# Substitutions in a minibinder against a RelE/ParE family toxin

The target is a type II toxin-antitoxin system RelE/ParE family toxin from Rhodobacterales, and the sequence may represent one domain of it.

Target sequence: MPHLRLTRAARTDLREIYAYTYVEWGEQQADSYLDGLEQAMDRVAKGSATIRPLQSKHPNMLKLKQGRHLIVLRETGDDQILVVRVLHERMDIDAHLGGQ

Starting binder sequence: QTEMSRFKAFIKRQFLAARTLYLQGNHNEEAAFEGLEEEDPLATEEDNQRFAATIKRLFDAAPARGLDLAVF

In silico complex, binder last:
């Protein structure tokens, strides 16, 4: 079963999502939303999630939508999946992945 | 336990530490995050400082936005 790993950038994305959601909607909603992101990542690791190519500009990257965010992923070989970013669906993905 | 599951638990504790720091007037930042580095070796002092600053920014802006932070 592939190991799912988080980049430092993805960890920062997740912390900011939790803090923002907590301030906007409270602890219960923030906990539930983060649980949903974890469950989506678990489904990817188990091979039970439908992941799609991000765009032609980023042929080695894949995406999965969960709630209002896109989980951006890359397969790194040797049964590993790397979560590169967790970006709000309205963000300019190329701007946040630029130079990558 | 997966990396995401462990990190999820860490986020909640890191957030509570940053919230406590904010409620105490942002004194003793090192004491607020003490011990958390042992739980996630990838978390740095800079990560804690950045997150504390994010929490301060969000909490400072909340009253002007009409948000009632029921942070207890």
């Amino acid at each position: 079963m592939p190991h799912l790993r988080l980049t430092r950038a993805a960890r920062t994305d997740l912390r900011e999502i939790y803090a923002y959601t907590y301030v906007e909607w409270g602890e219960q909603q923030a906990d539930s939303y983060l649980d949903g992101l974890e469950q989506a990542m678990d489904r990817v690791a188990k091979g039970s999630a439908t992941i799609r190519p991000l765009q032609s500009k980023h042929p080695n990257m894949l995406k999965l939508k969960q709630g209002r965010h896109l989980i951006v992923l890359r397969e790194t070989g040797d049964d590993q999946i790397l979560v590169v970013r967790v970006l709000h669906e309205r963000m300019d993905i190329d701007a946040h992945l630029g130079g990558q | 336990q997966t990396e995401m599951s462990r990190f999820k638990a860490f986020i909640k504790r890191q957030f509570l530490a940053a919230r406590t720091l904010y409620l105490q007037g942002n004194h003793n930042e090192e004491a607020a995050f003490e011990g958390l580095e042992e739980e996630d070796p990838l978390a740095t002092e800079e990560d804690n400082q950045r997150f504390a600053a994010t929490i301060k920014r969000l909490f400072d802006a909340a009253p002007a936005r009409g948000l009632d932070l029921a942070v207890f």

All structures and effects described here were predicted by computation and assessed at the modelled interface, not measured.

## Ile55 to Arg and Leu69 to Val

Changing binder Ile55 to Arg and Leu69 to Val was expected to reduce affinity sharply relative to the starting design, which remained the baseline. Ile55, in the third helix, had grazed target Ala19, whereas arginine found no lasting partner. Loop position 69 stayed clear of the target with either residue. Binder Arg50 gained salt bridges to target Asp13 and Glu16 but also approached the like-charged Arg85. A long, charged side chain may fit poorly beside Ala19, although neither substitution was tested alone.

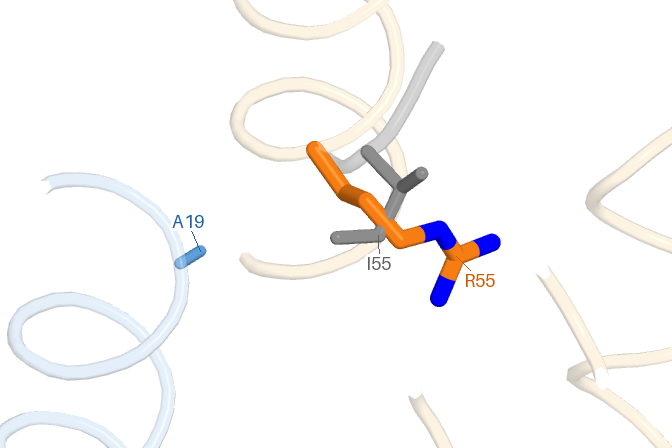
Ile55 to Arg near target Ala19, with the old side chain in gray, the new one in orange and target residues in blue. Throughout, dashed lines are the polar contacts of just the one model drawn; the text follows the consensus of the predictions, so the two can differ.

## Phe59 to Gln

The Phe59 to Gln variant was expected to be a weaker binder. In the third helix, phenylalanine had rested against target Val23, and glutamine lost that contact. New polar interactions elsewhere, including a salt bridge from binder Lys12 to target Asp35, apparently could not replace the nonpolar cover over the valine.

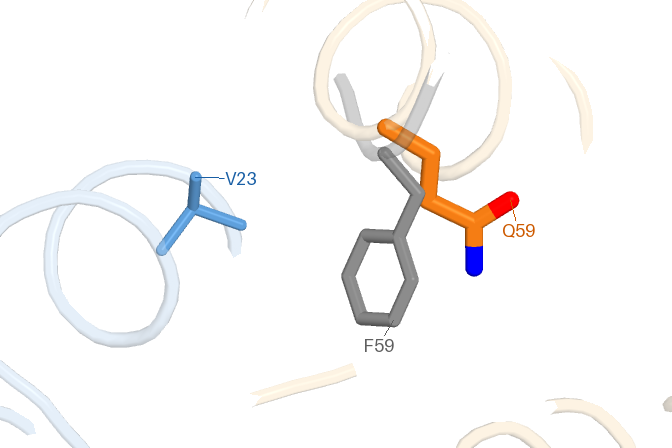
Phe59 to Gln beside target Val23.

## Val71 to Ile

Substituting Ile for Val71 was predicted to leave affinity about the same. This loop residue near the binder's C terminus had only brushed target Tyr22. Isoleucine made no persistent contact, while the backbone of binder Phe72 gained a hydrogen bond to that tyrosine.

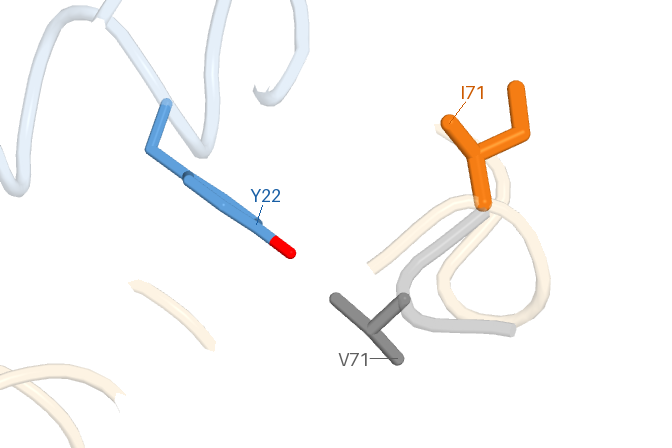
Val71 to Ile near target Tyr22.

## Asp47 to Tyr

Asp47 to Tyr was expected to reduce affinity. From the binder's third helix, the aspartate had formed salt bridges with target Arg8 and Arg15. Tyrosine lay against target Arg8 and Thr12 but offered no negative charge. Losing the ion pairs probably outweighed both this packing and the new contacts from binder Arg19 to target Tyr22 and binder Asn48 to target Arg15.

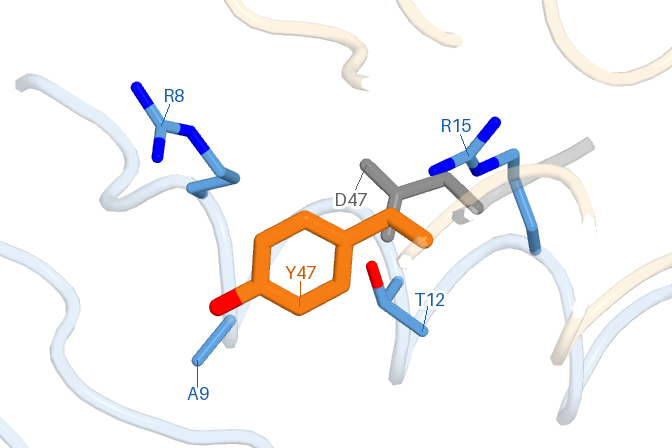
Asp47 to Tyr with target Arg8, Ala9, Thr12 and Arg15, the old binder overlaid on the new pose.

## Val71 to Met

With Val71 changed to Met, expected affinity was essentially unchanged. Like isoleucine, methionine failed to engage the target, suggesting that the valine's glancing contact with target Tyr22 contributed little.

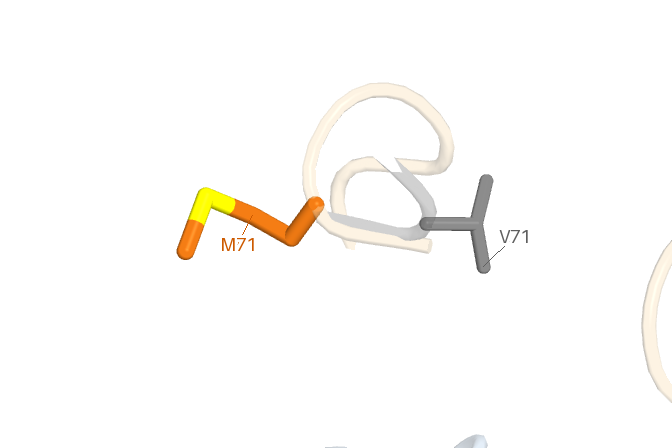
Val71 to Met, the old binder overlaid on the new pose, with no target residue close enough to be drawn.

## Arg65 to Lys

The Arg65 to Lys variant was expected to bind about as well as the baseline. Either side chain formed a salt bridge from the third helix to target Glu24, so this site seemed indifferent to which group carried the positive charge.

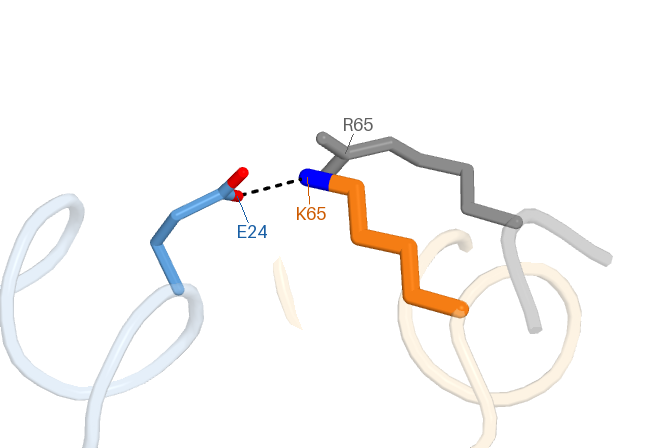
Arg65 to Lys beside target Glu24.

## Leu42 to Pro and Asp47 to Glu

Together, Leu42 to Pro and Asp47 to Glu had little effect on predicted affinity. In the binder's loop, proline gave up the leucine's packing against target Arg11 but made a backbone hydrogen bond to target Arg8. Glu47 kept the salt bridge to Arg8 and lost the one to Arg15, while binder Glu39 gained one to Arg11. Unlike tyrosine, glutamate preserved the negative charge facing these target arginines, which may explain why it was tolerated.

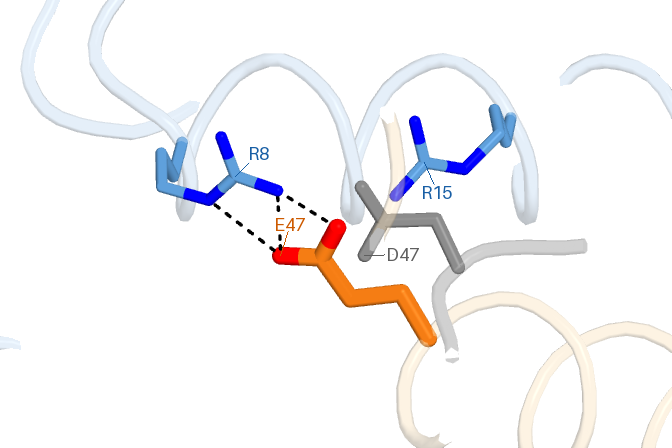
Asp47 to Glu with target Arg8 and Arg15.

## Lys8 to His

No appreciable change in affinity was expected from Lys8 to His. In the binder's first helix, lysine had lain against target Leu34 and formed salt bridges with Asp35 and Glu38. Histidine kept the leucine contact and hydrogen-bonded to both acids, evidently an adequate replacement. None of the substitutions so far was carried forward.

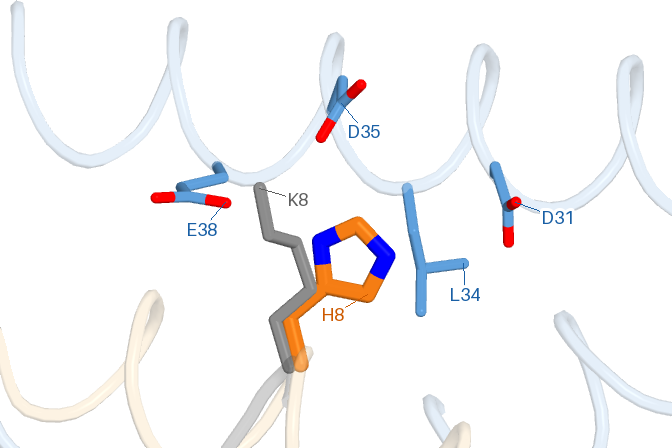
Lys8 to His among target Asp31, Leu34, Asp35 and Glu38.

## Met4 to Lys

The Met4 to Lys variant was expected to be a much weaker binder. Methionine, early in the first helix, had nestled among target Leu6, Leu14, Glu38 and Met41. Lysine left this largely hydrophobic site and lay against target Asp42, probably because burying its charge would be costly. Neighbouring binder Glu3 also lost its salt bridge to target Arg5 and its hydrogen bond to the Leu6 backbone, so the disruption reached beyond the substituted residue.

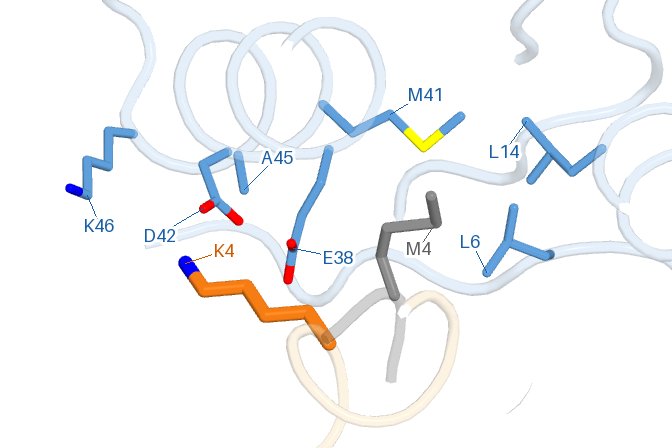
Met4 to Lys with target Leu6, Leu14, Glu38, Met41, Asp42, Ala45 and Lys46.

## Phe7 to Glu and Lys12 to Gln

Combining Phe7 to Glu with Lys12 to Gln, both in the first helix, was expected to reduce affinity. Phenylalanine had covered target Leu6, Arg11 and Leu14. Glutamate gained a salt bridge to target Arg15 but no longer reached Leu14. Gln12 stayed against target Tyr18, with a hydrogen bond replacing the lysine's salt bridge to Asp31. Either the lost hydrophobic contact or the lost ion pair could have been responsible.

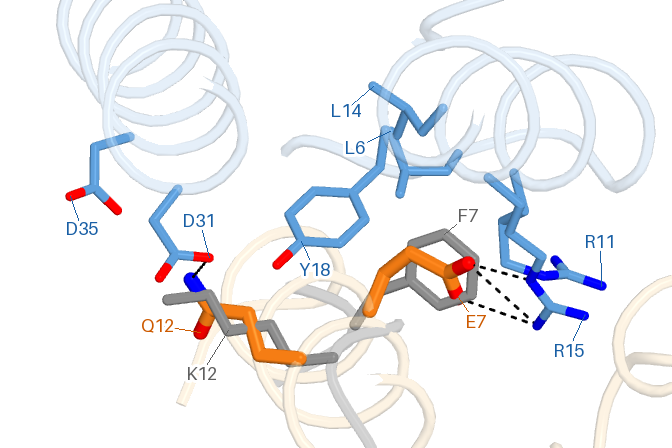
Phe7 to Glu and Lys12 to Gln with target Leu6, Arg11, Leu14, Arg15, Tyr18, Asp31 and Asp35.

## Phe72 to Asn

Predicted affinity held steady when Phe72 was changed to Asn. The binder's terminal phenylalanine had no stable contact with the target, and asparagine merely skimmed target Tyr22 and Glu27. Neither side chain appeared to matter much.

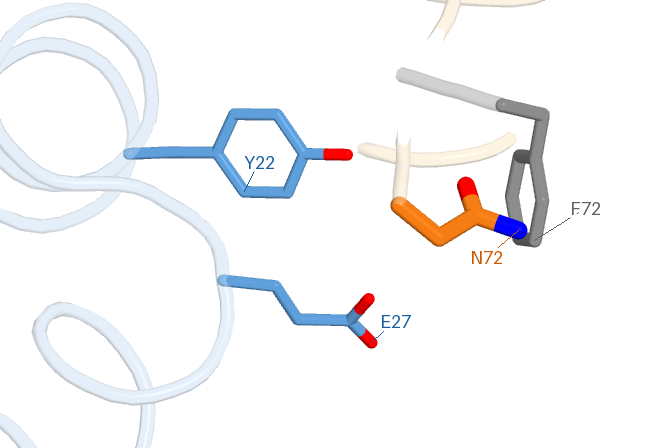
Phe72 to Asn near target Tyr22 and Glu27, the old binder overlaid on the new pose.

## Leu42 to Ala and Phe51 to Asn

A variant carrying Leu42 to Ala and Phe51 to Asn was expected to be a weaker binder. Alanine in the loop kept only faint contact with target Arg8 and Arg11. In the third helix, Phe51 had spanned target Arg15 and Ala19, whereas asparagine reached only the arginine. Both substitutions removed nonpolar surface. The earlier tolerance of proline at position 42 cast suspicion on position 51, but did not settle the matter.

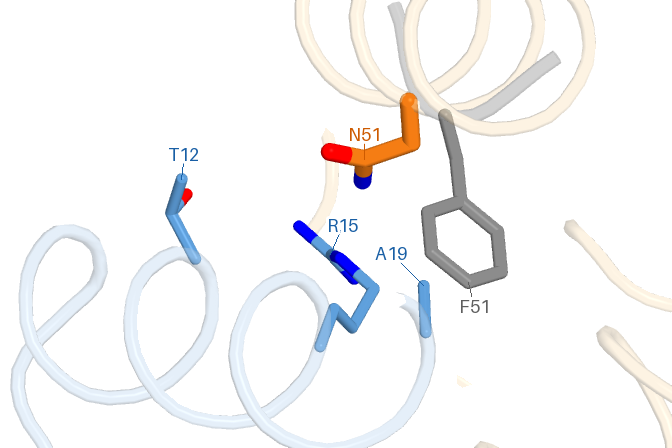
Phe51 to Asn with target Thr12, Arg15 and Ala19.

## Leu58 to Pro

Leu58 to Pro was expected to reduce affinity. Leucine had fitted against target Ala19, Tyr20 and Val23, and proline retained only Val23. Binder Phe59 also lost its contact with that valine, and binder Arg65 its salt bridge to target Glu24. Proline cannot donate a backbone hydrogen bond, so it may have distorted the third helix and displaced these residues.

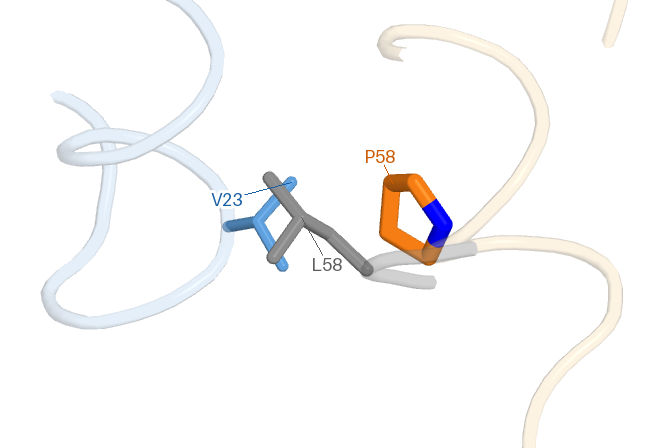
Leu58 to Pro beside target Val23, the old binder overlaid on the new pose.

## Thr2 to Ser and Phe10 to Leu

Thr2 to Ser together with Phe10 to Leu was expected to enhance affinity, and this variant replaced the starting design as the baseline. Serine, in the N-terminal loop, only grazed target Glu38 and Asp42, as threonine had. Position 10, in the first helix, made no sustained target contact before or after. The contacts did not explain the gain, and neither substitution could be credited alone.

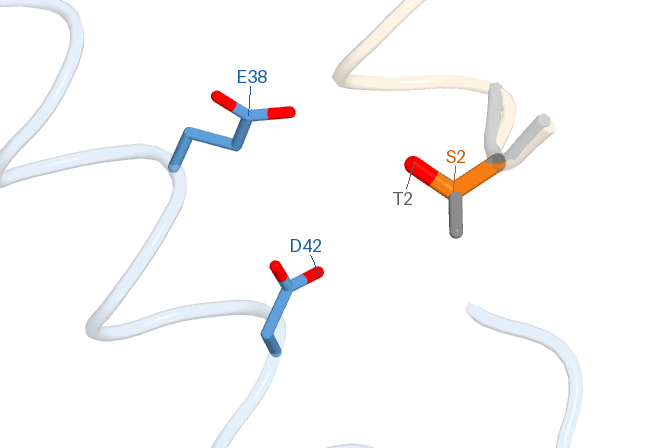
Thr2 to Ser near target Glu38 and Asp42.

## Ala43 to Leu

Adding Ala43 to Leu gave a variant that was expected to be a stronger binder still, and it became the baseline. Alanine in this loop had not engaged the target, but leucine reached target Arg11 and Arg15. Arginine has a stretch of nonpolar carbons beneath its charged tip, which leucine plausibly covered. Further contacts may have helped: binder Lys12 formed a salt bridge with target Asp35, binder Gln14 hydrogen-bonded to target Arg15, and binder Leu16 settled against target Tyr22.

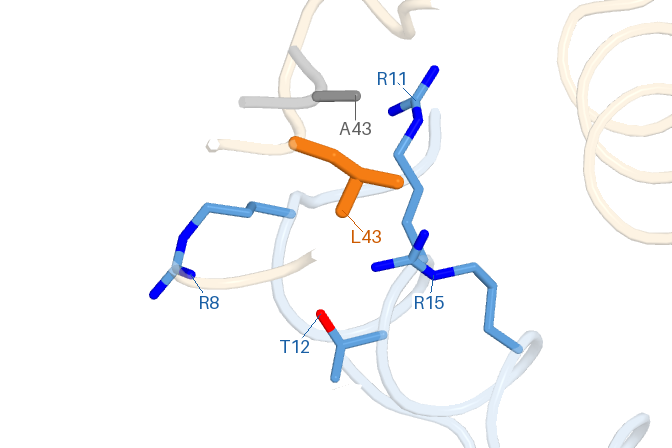
Ala43 to Leu with target Arg8, Arg11, Thr12 and Arg15.

## Arg50 to Asp and Leu67 to Phe

Against this baseline, Arg50 to Asp with Leu67 to Phe was expected to reduce affinity. Arg50, in the third helix, had sat near the like-charged target Arg8. Aspartate removed that potential repulsion but found no partner. Loop residue Leu67 had lain against target Val23, whereas phenylalanine only brushed Glu24. The contacts from binder Lys12 to target Asp35 and binder Leu16 to target Tyr22 also disappeared. These losses may have outweighed any electrostatic relief, although the substitutions were not separated.

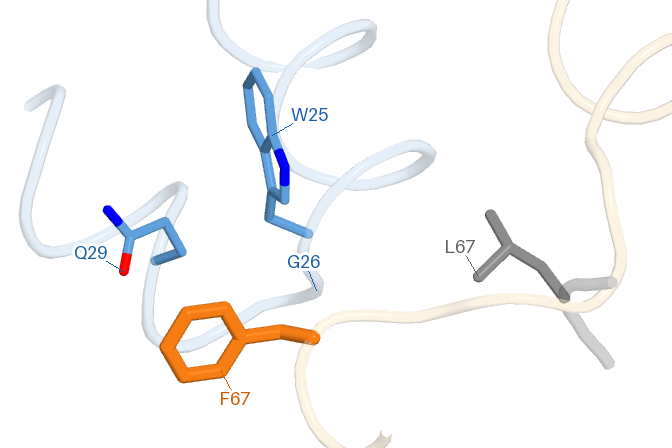
Leu67 to Phe with target Trp25, Gly26 and Gln29, the old binder overlaid on the new pose.

## Leu67 to Lys and Val71 to Ala

Pairing Leu67 to Lys with Val71 to Ala was expected to yield a weaker binder. Lysine exchanged the contact with target Val23 for a salt bridge to Glu24 and a hydrogen bond to its backbone. Position 71 made no lasting contact with either side chain. Both replacements of Leu67 had thus lost Val23, suggesting that this nonpolar contact mattered, though each came with a second substitution.

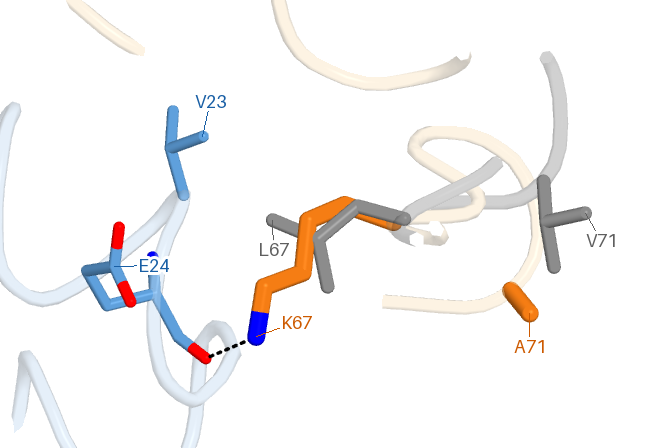
Leu67 to Lys and Val71 to Ala with target Val23 and Glu24.

## Phe7 to Leu

Phe7 to Leu was expected to reduce affinity. In the baseline, the ring contacted target Leu6, Arg11, Leu14 and Arg15, but leucine reached only Leu6 and Arg11. Binder Leu16 and Arg19 also lost their packing against target Tyr22, and binder Lys12 its salt bridge to target Asp35. Like glutamate earlier, leucine fell short of Leu14, implying that this site needed size as well as hydrophobicity.

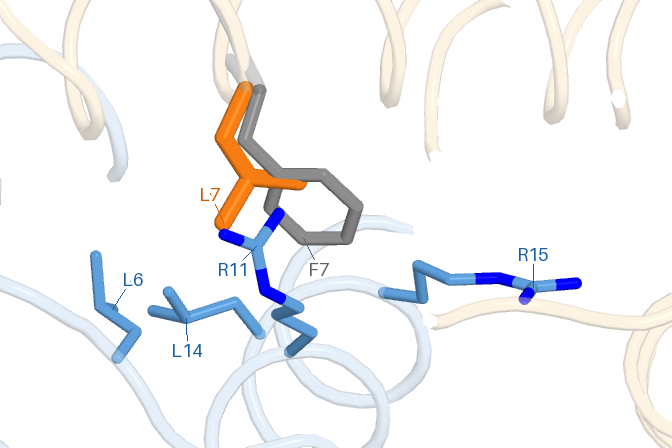
Phe7 to Leu with target Leu6, Arg11, Leu14 and Arg15.

## The resulting design

The best design carried Thr2 to Ser, Phe10 to Leu and Ala43 to Leu. It was expected to be a much stronger binder than the starting design, and its interface was predicted with confidence.

Final binder sequence: QSEMSRFKALIKRQFLAARTLYLQGNHNEEAAFEGLEEEDPLLTEEDNQRFAATIKRLFDAAPARGLDLAVF

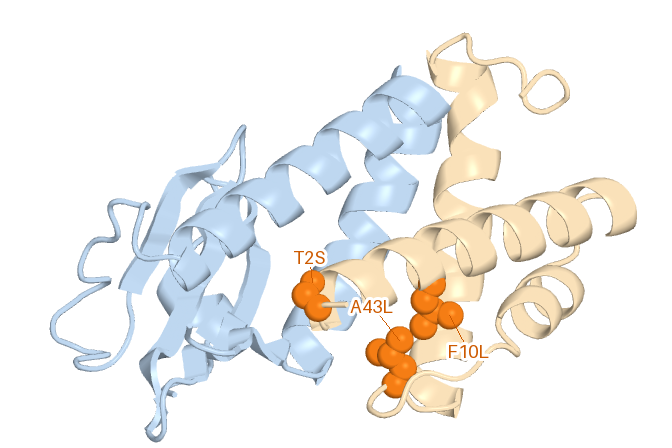
The final complex, with the target in pale blue, the binder in pale orange and side chains that differ from the start as orange spheres.

## What the predictions favored

The predictions favored substantial nonpolar side chains along the target's helical face. In the binder's first helix, Met4 and the aromatic Phe7 covered the patch around target Leu6 and Leu14. Binder Ile11 and Phe15, which were never varied, continued the packing toward target Tyr18 and Tyr22. Binder Phe51, Leu58, Phe59 and Leu67 covered the region of target Ala19 and Val23, with single substitutions supporting the importance of positions 58 and 59.

Around target Arg8, Arg11 and Arg15, the favored arrangement combined an acid at binder position 47 with leucine at position 43. The target's acidic residues suited complementary polar partners: lysine or histidine at binder position 8 for Asp35 and Glu38, and arginine or lysine at position 65 for Glu24. Binder positions 71 and 72 seemed to contribute little through their side chains.

The changes to avoid were a charge in the Met4 site, a smaller residue in place of Phe7, proline at position 58 and loss of the acid at position 47. Arginine at position 55 was also suspect. Variants that traded hydrophobic packing for a new salt bridge were generally expected to be weaker binders.